# Shaping a two-helix minibinder against a MarR family regulator

The target is a MarR family transcriptional regulator from Actinomycetes, possibly a single domain of it: MMVEGGMAPMTARVFAALFLSESGSLTATELAQQLQVSPATISNAVKWLEQRQMLAREREARRVRYFVDVDVWYHTWAASARSIAIWADTTRHGVGIFGADTPTGDRLRTTTQFFELLGHDMGQAAEHWRQALSMRRRR

The starting binder has 68 residues: MSRKEEIKELREKVEEAKENFELYKEIAKELLKEDPNSEMLKAWKEIYEEAKNQSEKLEELLEEIDKQ

Structure prediction before any mutation:
């Protein structure tokens, strides 16, 4: 059901359009035109992406242009890891509500432990990738 | 804050998390169209699919409890 949070496919298309653009940046009008959607749709998608540091803006004269950082893979992976960490915190909060000694609390505790480990591993992978890419660029 | 209000707030956080996981999965899908052999993007897609599945399980559990 796509009634709530139905922006995910369109927001992903906005991100991809910026990432793949030949110019490296696009205005909201160019995005709306290229993707054949309303300016309000672009505004909502851009806000979502900005909140997560997945795109940046620059002001040029009277217009705003949006672009994606050159290290998009690292930044996107790091944002992903933070989201997993927030999820782990969310389920840990649930343990407090239900109590660790209940079946529901126990299931939430197990879920928390899984996502804590995953988030940690994703963070370590991101740092390893950054170091490996930095070393290669020195050549 | 009552238990019912705490459960409501938790349900809202679960819904937001589910939305984020779906977005990250969709981004991986769009980027795989350009680089279909990327093992990193394939892993990313699978990780967020699993995270989404877990959030859906929790959402269902919280809905059942809320109906009581």
């Amino acid at each position: 059901m796509m009634v709530e949070g139905g922006m995910a496919p369109m927001t992903a298309r906005v991100f991809a359009a910026l990432f793949l653009s030949e110019s490296g940046s696009l205005t909201a009008t160019e995005l709306a035109q290229q993707l054949q959607v309303s300016p309000a749709t672009i505004s909502n998608a851009v806000k979502w992406l900005e909140q997560r540091q997945m795109l940046a803006r620059e002001r040029e004269a009277r217009r705003v242009r949006y672009f994606v950082d050159v290290d998009v893979w690292y930044h996107t992976w790091a944002a992903s890891a933070r989201s997993i960490a927030i999820w782990a915190d969310t389920t840990r909060h649930g343990v407090g509500i239900f109590g660790a000694d209940t079946p529901t609390g126990d299931r939430l505790r197990t879920t928390t432990q899984f996502f804590e480990l995953l988030g940690h591993d994703m963070g370590q992978a991101a740092e390893h990738w950054r170091q490996a890419l930095s070393m290669r660029r020195r050549r | 804050m009552s238990r019912k209000e705490e459960i409501k707030e938790l349900r809202e956080k679960v819904e937001e998390a589910k939305e984020n996981f779906e977005l990250y999965k969709e981004i991986a899908k769009e980027l795989l169209k350009e680089d279909p052999n990327s093992e990193m993007l394939k892993a990313w897609k699978e990780i967020y699919e699993e995270a989404k599945n877990q959030s859906e399980k929790l959402e269902e559990l919280l809905e059942e409890i809320d109906k009581q």

The site is mostly helical and rich in nonpolar side chains. The binder's first helix runs from the target's Phe98 and Ile97, past Trp87, to Ala12 and Leu20. Its second helix returns by way of target Trp73, Ile84 and Phe115. All structures and outcomes here come from computation, and none has been checked by experiment. Each step alters the current lead, the best design so far, and is judged against it.

## The middle of the site and its margins

What happens with E34K and Y48H together? Binder Glu34 touches target Leu20, while binder Tyr48 hydrogen-bonds to target Ser80 and lies against Ile84 and Met122. The modelled interface improves, and both replacements are kept. Lys34 still meets Leu20, but His48 has no steady partner, so the contacts at these positions do not explain the gain.

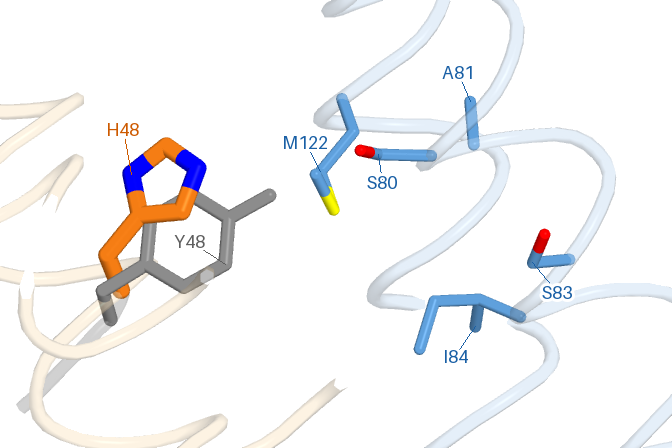
Y48H near target Ser80, Ile84 and Met122, with the old side chain gray, the new one orange and target residues blue. Each close-up shows one of several predicted models, with close polar atoms joined by dashes; the text counts only contacts that most of the models share.

How does L41Y fare? In the current lead, Leu41 on the second helix has no lasting contact with the target. The variant is a poorer predicted binder and is set aside. Tyr41 finds no partner either, leaving the cause unclear.

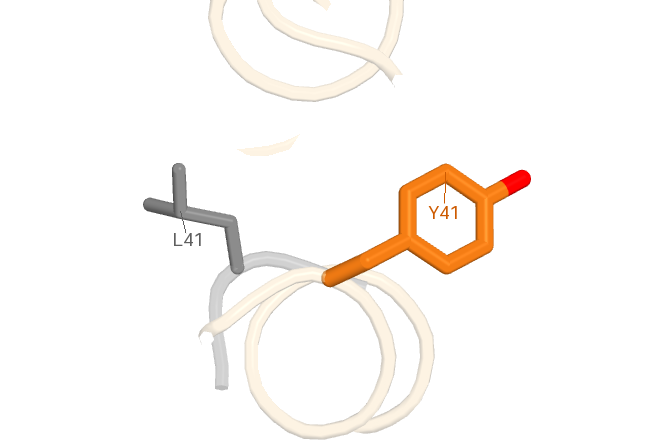
L41Y, with the old binder laid onto the new pose and no target residue near enough to draw.

What do H48W and L61Y do? Binder His48 lacks a steady contact, and Leu61 rests against target Arg107 and Leu108. The pair is predicted to impair binding severely. No reliable bound arrangement emerges; one or both larger rings may be hard to accommodate.

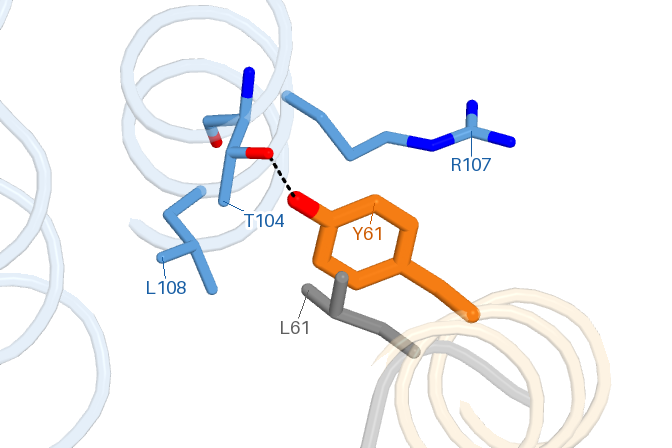
L61Y beside target Thr104, Arg107 and Leu108.

## Around target Ala12, Leu20 and Trp87

What follows from I27D with M40Q? Binder Ile27 sits against target Ala12 and Phe15, and binder Met40 against target Trp129. The variant comes out far behind in the prediction, and its placement is uncertain. Burying aspartate's charge on a nonpolar patch is a plausible cost, though Gln40 may contribute.

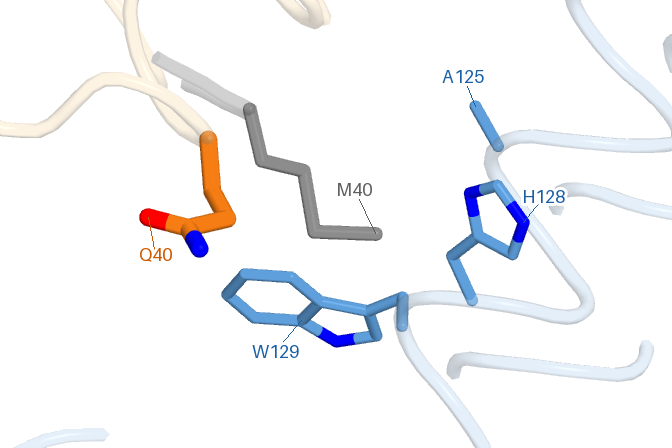
M40Q near target Ala125, His128 and Trp129, with the variant laid onto the earlier design's pose.

How does the interface respond to L23Q and L31H? Binder Leu23 touches target Thr11, Ala12 and Trp48, while binder Leu31 lies among target Ala16, Phe19, Leu20 and Trp73. The modelled interface deteriorates sharply. New contacts cannot be read with confidence, but both replacements put polar groups where leucines probably shielded greasy surface from water.

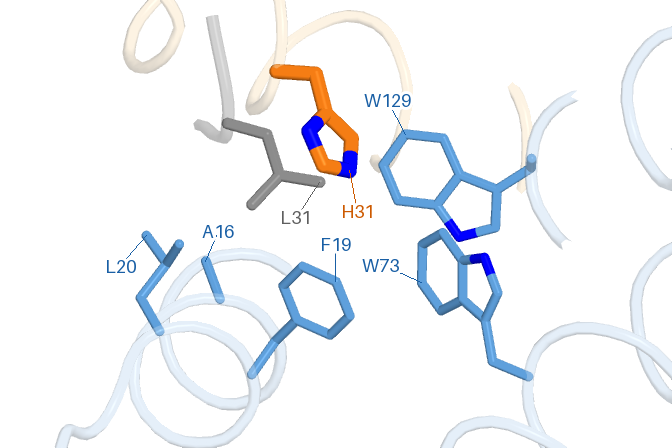
L31H among target Ala16, Phe19, Leu20 and Trp73, with the variant laid onto the earlier design's pose.

What about V14Y alone? Binder Val14 leans on target Trp87. This design is predicted to bind much more weakly, with no dependable fit to the target. A space that suits compact valine may be too tight for tyrosine.

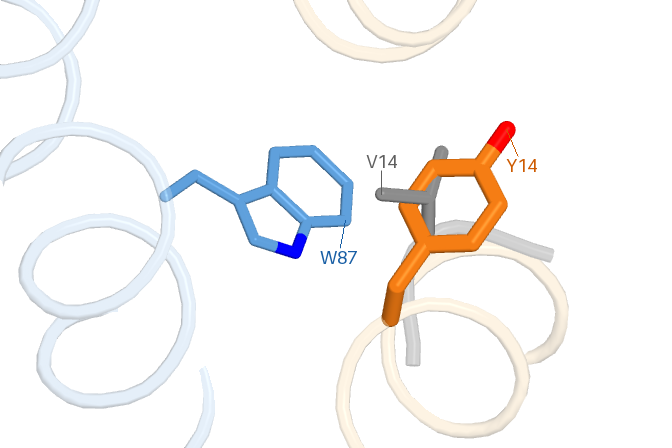
V14Y next to target Trp87.

Where do Y24M and K34I leave the design? Binder Tyr24 contacts target Met54 and Thr76, and binder Lys34 contacts target Leu20. The variant comes out behind in the prediction. Ile34 retains Leu20, but Met24 reaches only Met54. Losing the broad ring may matter, although the replacements are not tested separately.

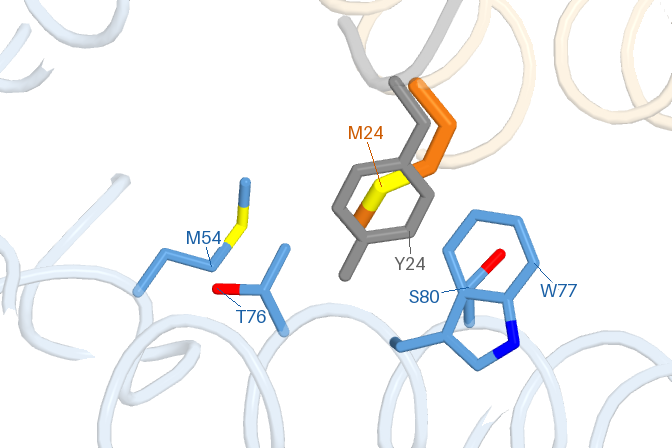
Y24M with target Met54, Thr76, Trp77 and Ser80.

What is the effect of E19D with L41E? Binder Glu19 only grazes target Trp48 and Arg52, and binder Leu41 has no regular partner. The result is a far poorer predicted binder that cannot be placed reliably. Such sparse contacts do not account for this; aspartate's low helix propensity, or a new charge at position 41, might unsettle the binder's own fold.

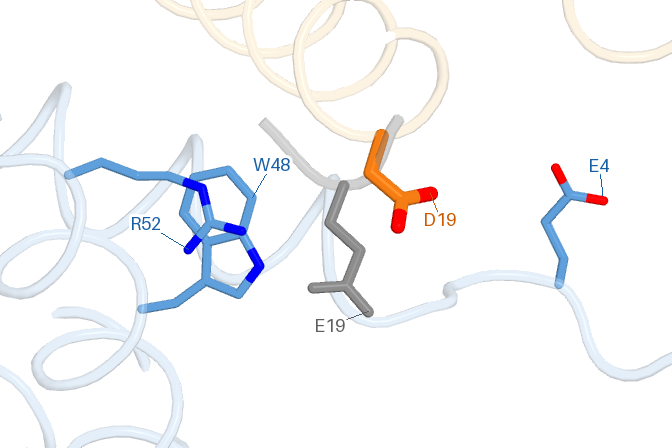
E19D near target Glu4, Trp48 and Arg52.

## The Gly94, Trp48 and Ile84 patches of the target

What does L10F change? Binder Leu10, early in the first helix, touches target Thr90. The replacement is predicted to improve binding and joins the current lead. Phe10 spreads across target Thr90, His93, Gly94 and Ile97. Glycine has no side chain, so it probably leaves a hollow that the ring can cover. The binder also shifts, and its Trp44 gains a hydrogen bond to target Ser80, so some of the benefit may arise farther away.

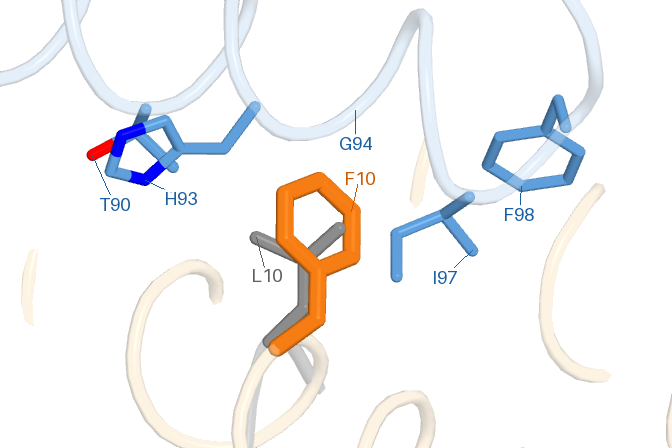
L10F by target Thr90, His93, Gly94 and Ile97, with the old binder laid onto the new pose.

How do R3I and L23F perform together? Binder Arg3 hydrogen-bonds to the backbone of target Ile97, and binder Leu23 now meets target Thr11, Ala12, Trp48 and Met54. The modelled interface deteriorates, and the variant is dropped. Phe23 adds target Leu49, whereas Ile3 holds no steady contact. Isoleucine's side chain cannot donate a hydrogen bond, and that loss may outweigh any extra packing.

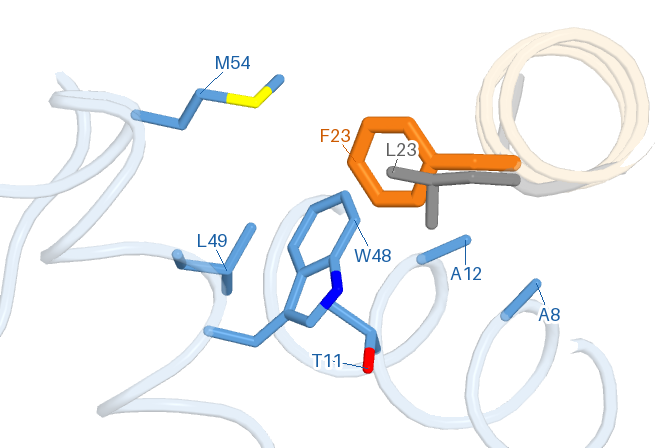
L23F among target Thr11, Ala12, Trp48, Leu49 and Met54.

What comes of A51L? Binder Ala51, midway along the second helix, rests on target Phe115. The variant is predicted to bind far more weakly, and no trustworthy complex emerges. The helix probably approaches the target too closely here to carry a leucine comfortably.

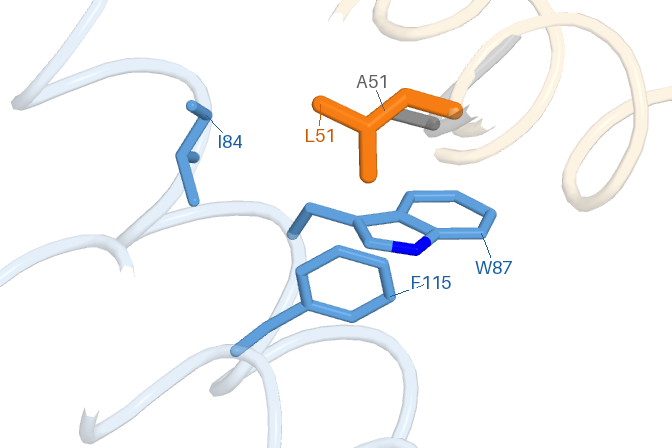
A51L beside target Ile84, Trp87 and Phe115.

What if L23F is paired with H48F? Binder Leu23 occupies the patch around target Trp48, and binder His48 now touches target Ile84. This design is predicted to bind more tightly and becomes the current lead. Phe23 again reaches target Leu49, and Phe48 lies against target Ser80, Ile84 and Met122. Nonpolar rings plausibly suit both largely hydrophobic patches, but neither replacement can be credited alone.

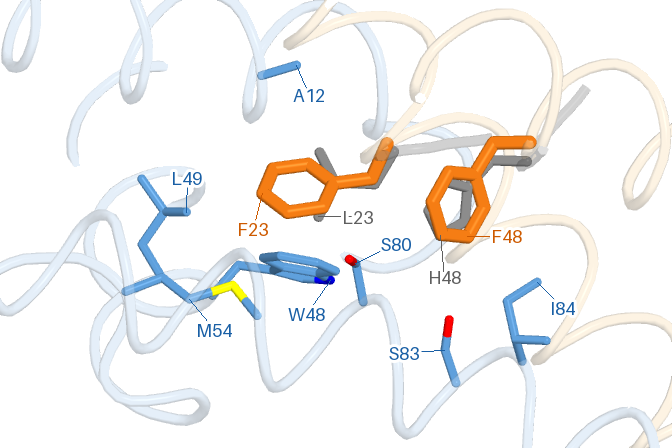
L23F and H48F with target residues including Trp48, Leu49, Met54, Ser80 and Ile84.

## Along the target's aromatic side chains

How does A17N with K34R compare? Binder Ala17 contacts target Trp87, and binder Lys34 contacts target Leu20. The pair gives a poorer predicted binder. Both contacts survive, and Asn17 adds a hydrogen bond to target Thr90, but binder Phe21 and Tyr24 lose touch with target Ser83 and Met54, respectively. The new bond may not repay the disturbed packing or the cost of stripping water from an amide.

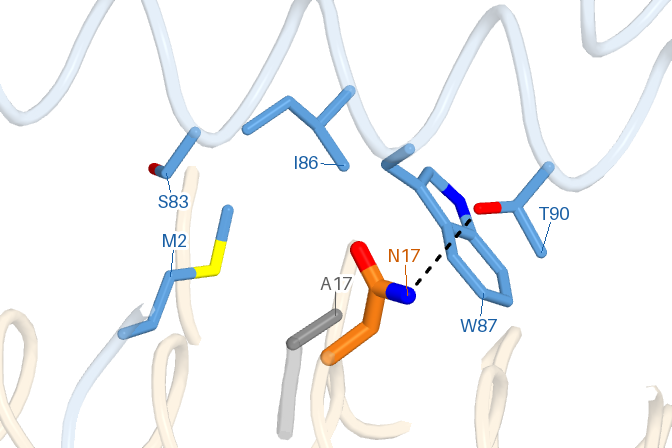
A17N near target Ser83, Ile86, Trp87 and Thr90.

What difference does L61K make? In the current lead, Leu61 lies against target Phe98. The replacement is predicted to impair binding. Lys61 keeps that contact and adds target Thr104, while some packing along the binder's first helix is lost. Leucine is probably a better match than a charged side chain for this nonpolar neighbour.

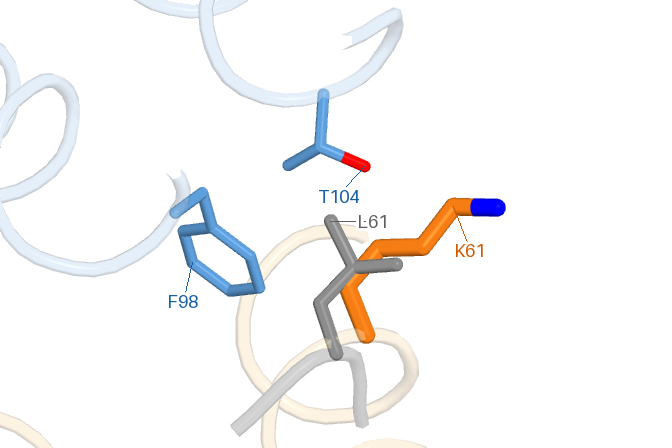
L61K beside target Phe98 and Thr104.

What happens when A51L accompanies I65L? Binder Ala51 now just brushes target Ile84 and Phe115, and binder Ile65 touches target Phe98. The modelled interface deteriorates greatly. Leu51 contacts target Ile84, Trp87 and Phe115, and Leu65 adds target Ile97, but binder Ile47 parts from target Ile84 and binder Phe48 from target Met122. Given the result for A51L alone, its bulk may be prying neighbours away.

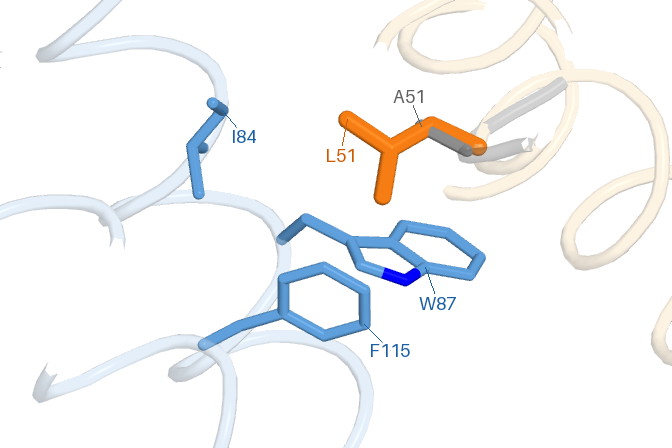
A51L with target Ile84, Trp87 and Phe115.

How do F23L and F48N play out? Binder Phe23 lies in the patch containing target Trp48 and Leu49, while binder Phe48 meets target Ser80, Ile84 and Met122. The variant comes out far behind in the prediction. Leu23 trades target Leu49 for Ala8, and Asn48 only skims Ser80 and Ile84. Reduced nonpolar coverage is the likely cause, with each position's share unknown.

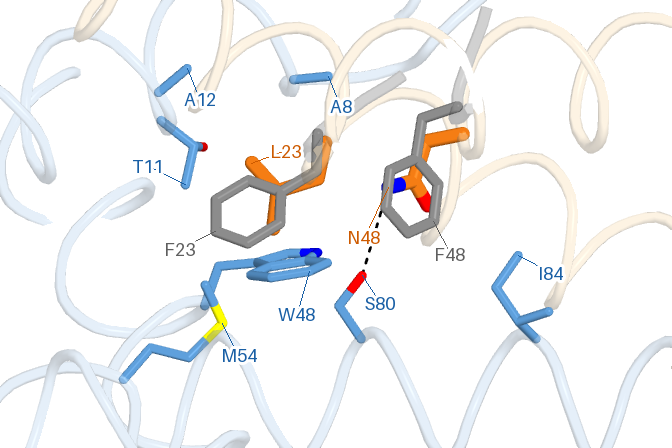
F23L and F48N with target residues including Ala8, Trp48, Met54, Ser80 and Ile84.

## The whole interface

The best design overall carries L10F, L23F, E34K and Y48F relative to the start: MSRKEEIKEFREKVEEAKENFEFYKEIAKELLKKDPNSEMLKAWKEIFEEAKNQSEKLEELLEEIDKQ

It is a far better predicted binder than the starting design, and its interface is modelled with confidence.

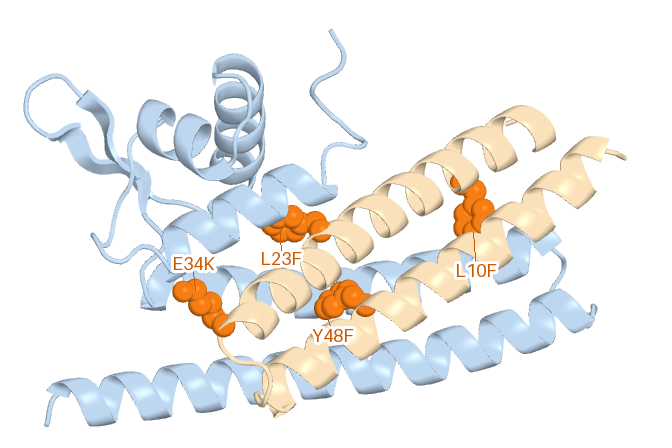
The final complex, with the target pale blue, the binder pale orange and side chains that differ from the start shown as orange spheres.

The predictions favor a long nonpolar face with well-placed rings. Binder Phe10 covers the surface around target Gly94, and is the only replacement shown to help on its own. Binder Phe23, by target Trp48 and Leu49, and binder Phe48, by target Ile84 and Met122, are favored as a pair.

Around these, the predictions support keeping the binder's hydrophobic Ile27 and Leu31 against the target stretch from Ala12 to Leu20, its Tyr24 against target Met54, and its Arg3 bonded to the backbone of target Ile97, although this evidence comes from paired replacements. Binder Lys34 is retained, but its own contribution is unresolved. Leucine is preferred to lysine at binder position 61, beside target Phe98.

Near target Trp87 and Phe115, the predictions favor small side chains, as in binder Val14 and Ala51. They argue against adding bulk there, against polar groups on the first helix's nonpolar face, and against assuming that an added contact makes a better design.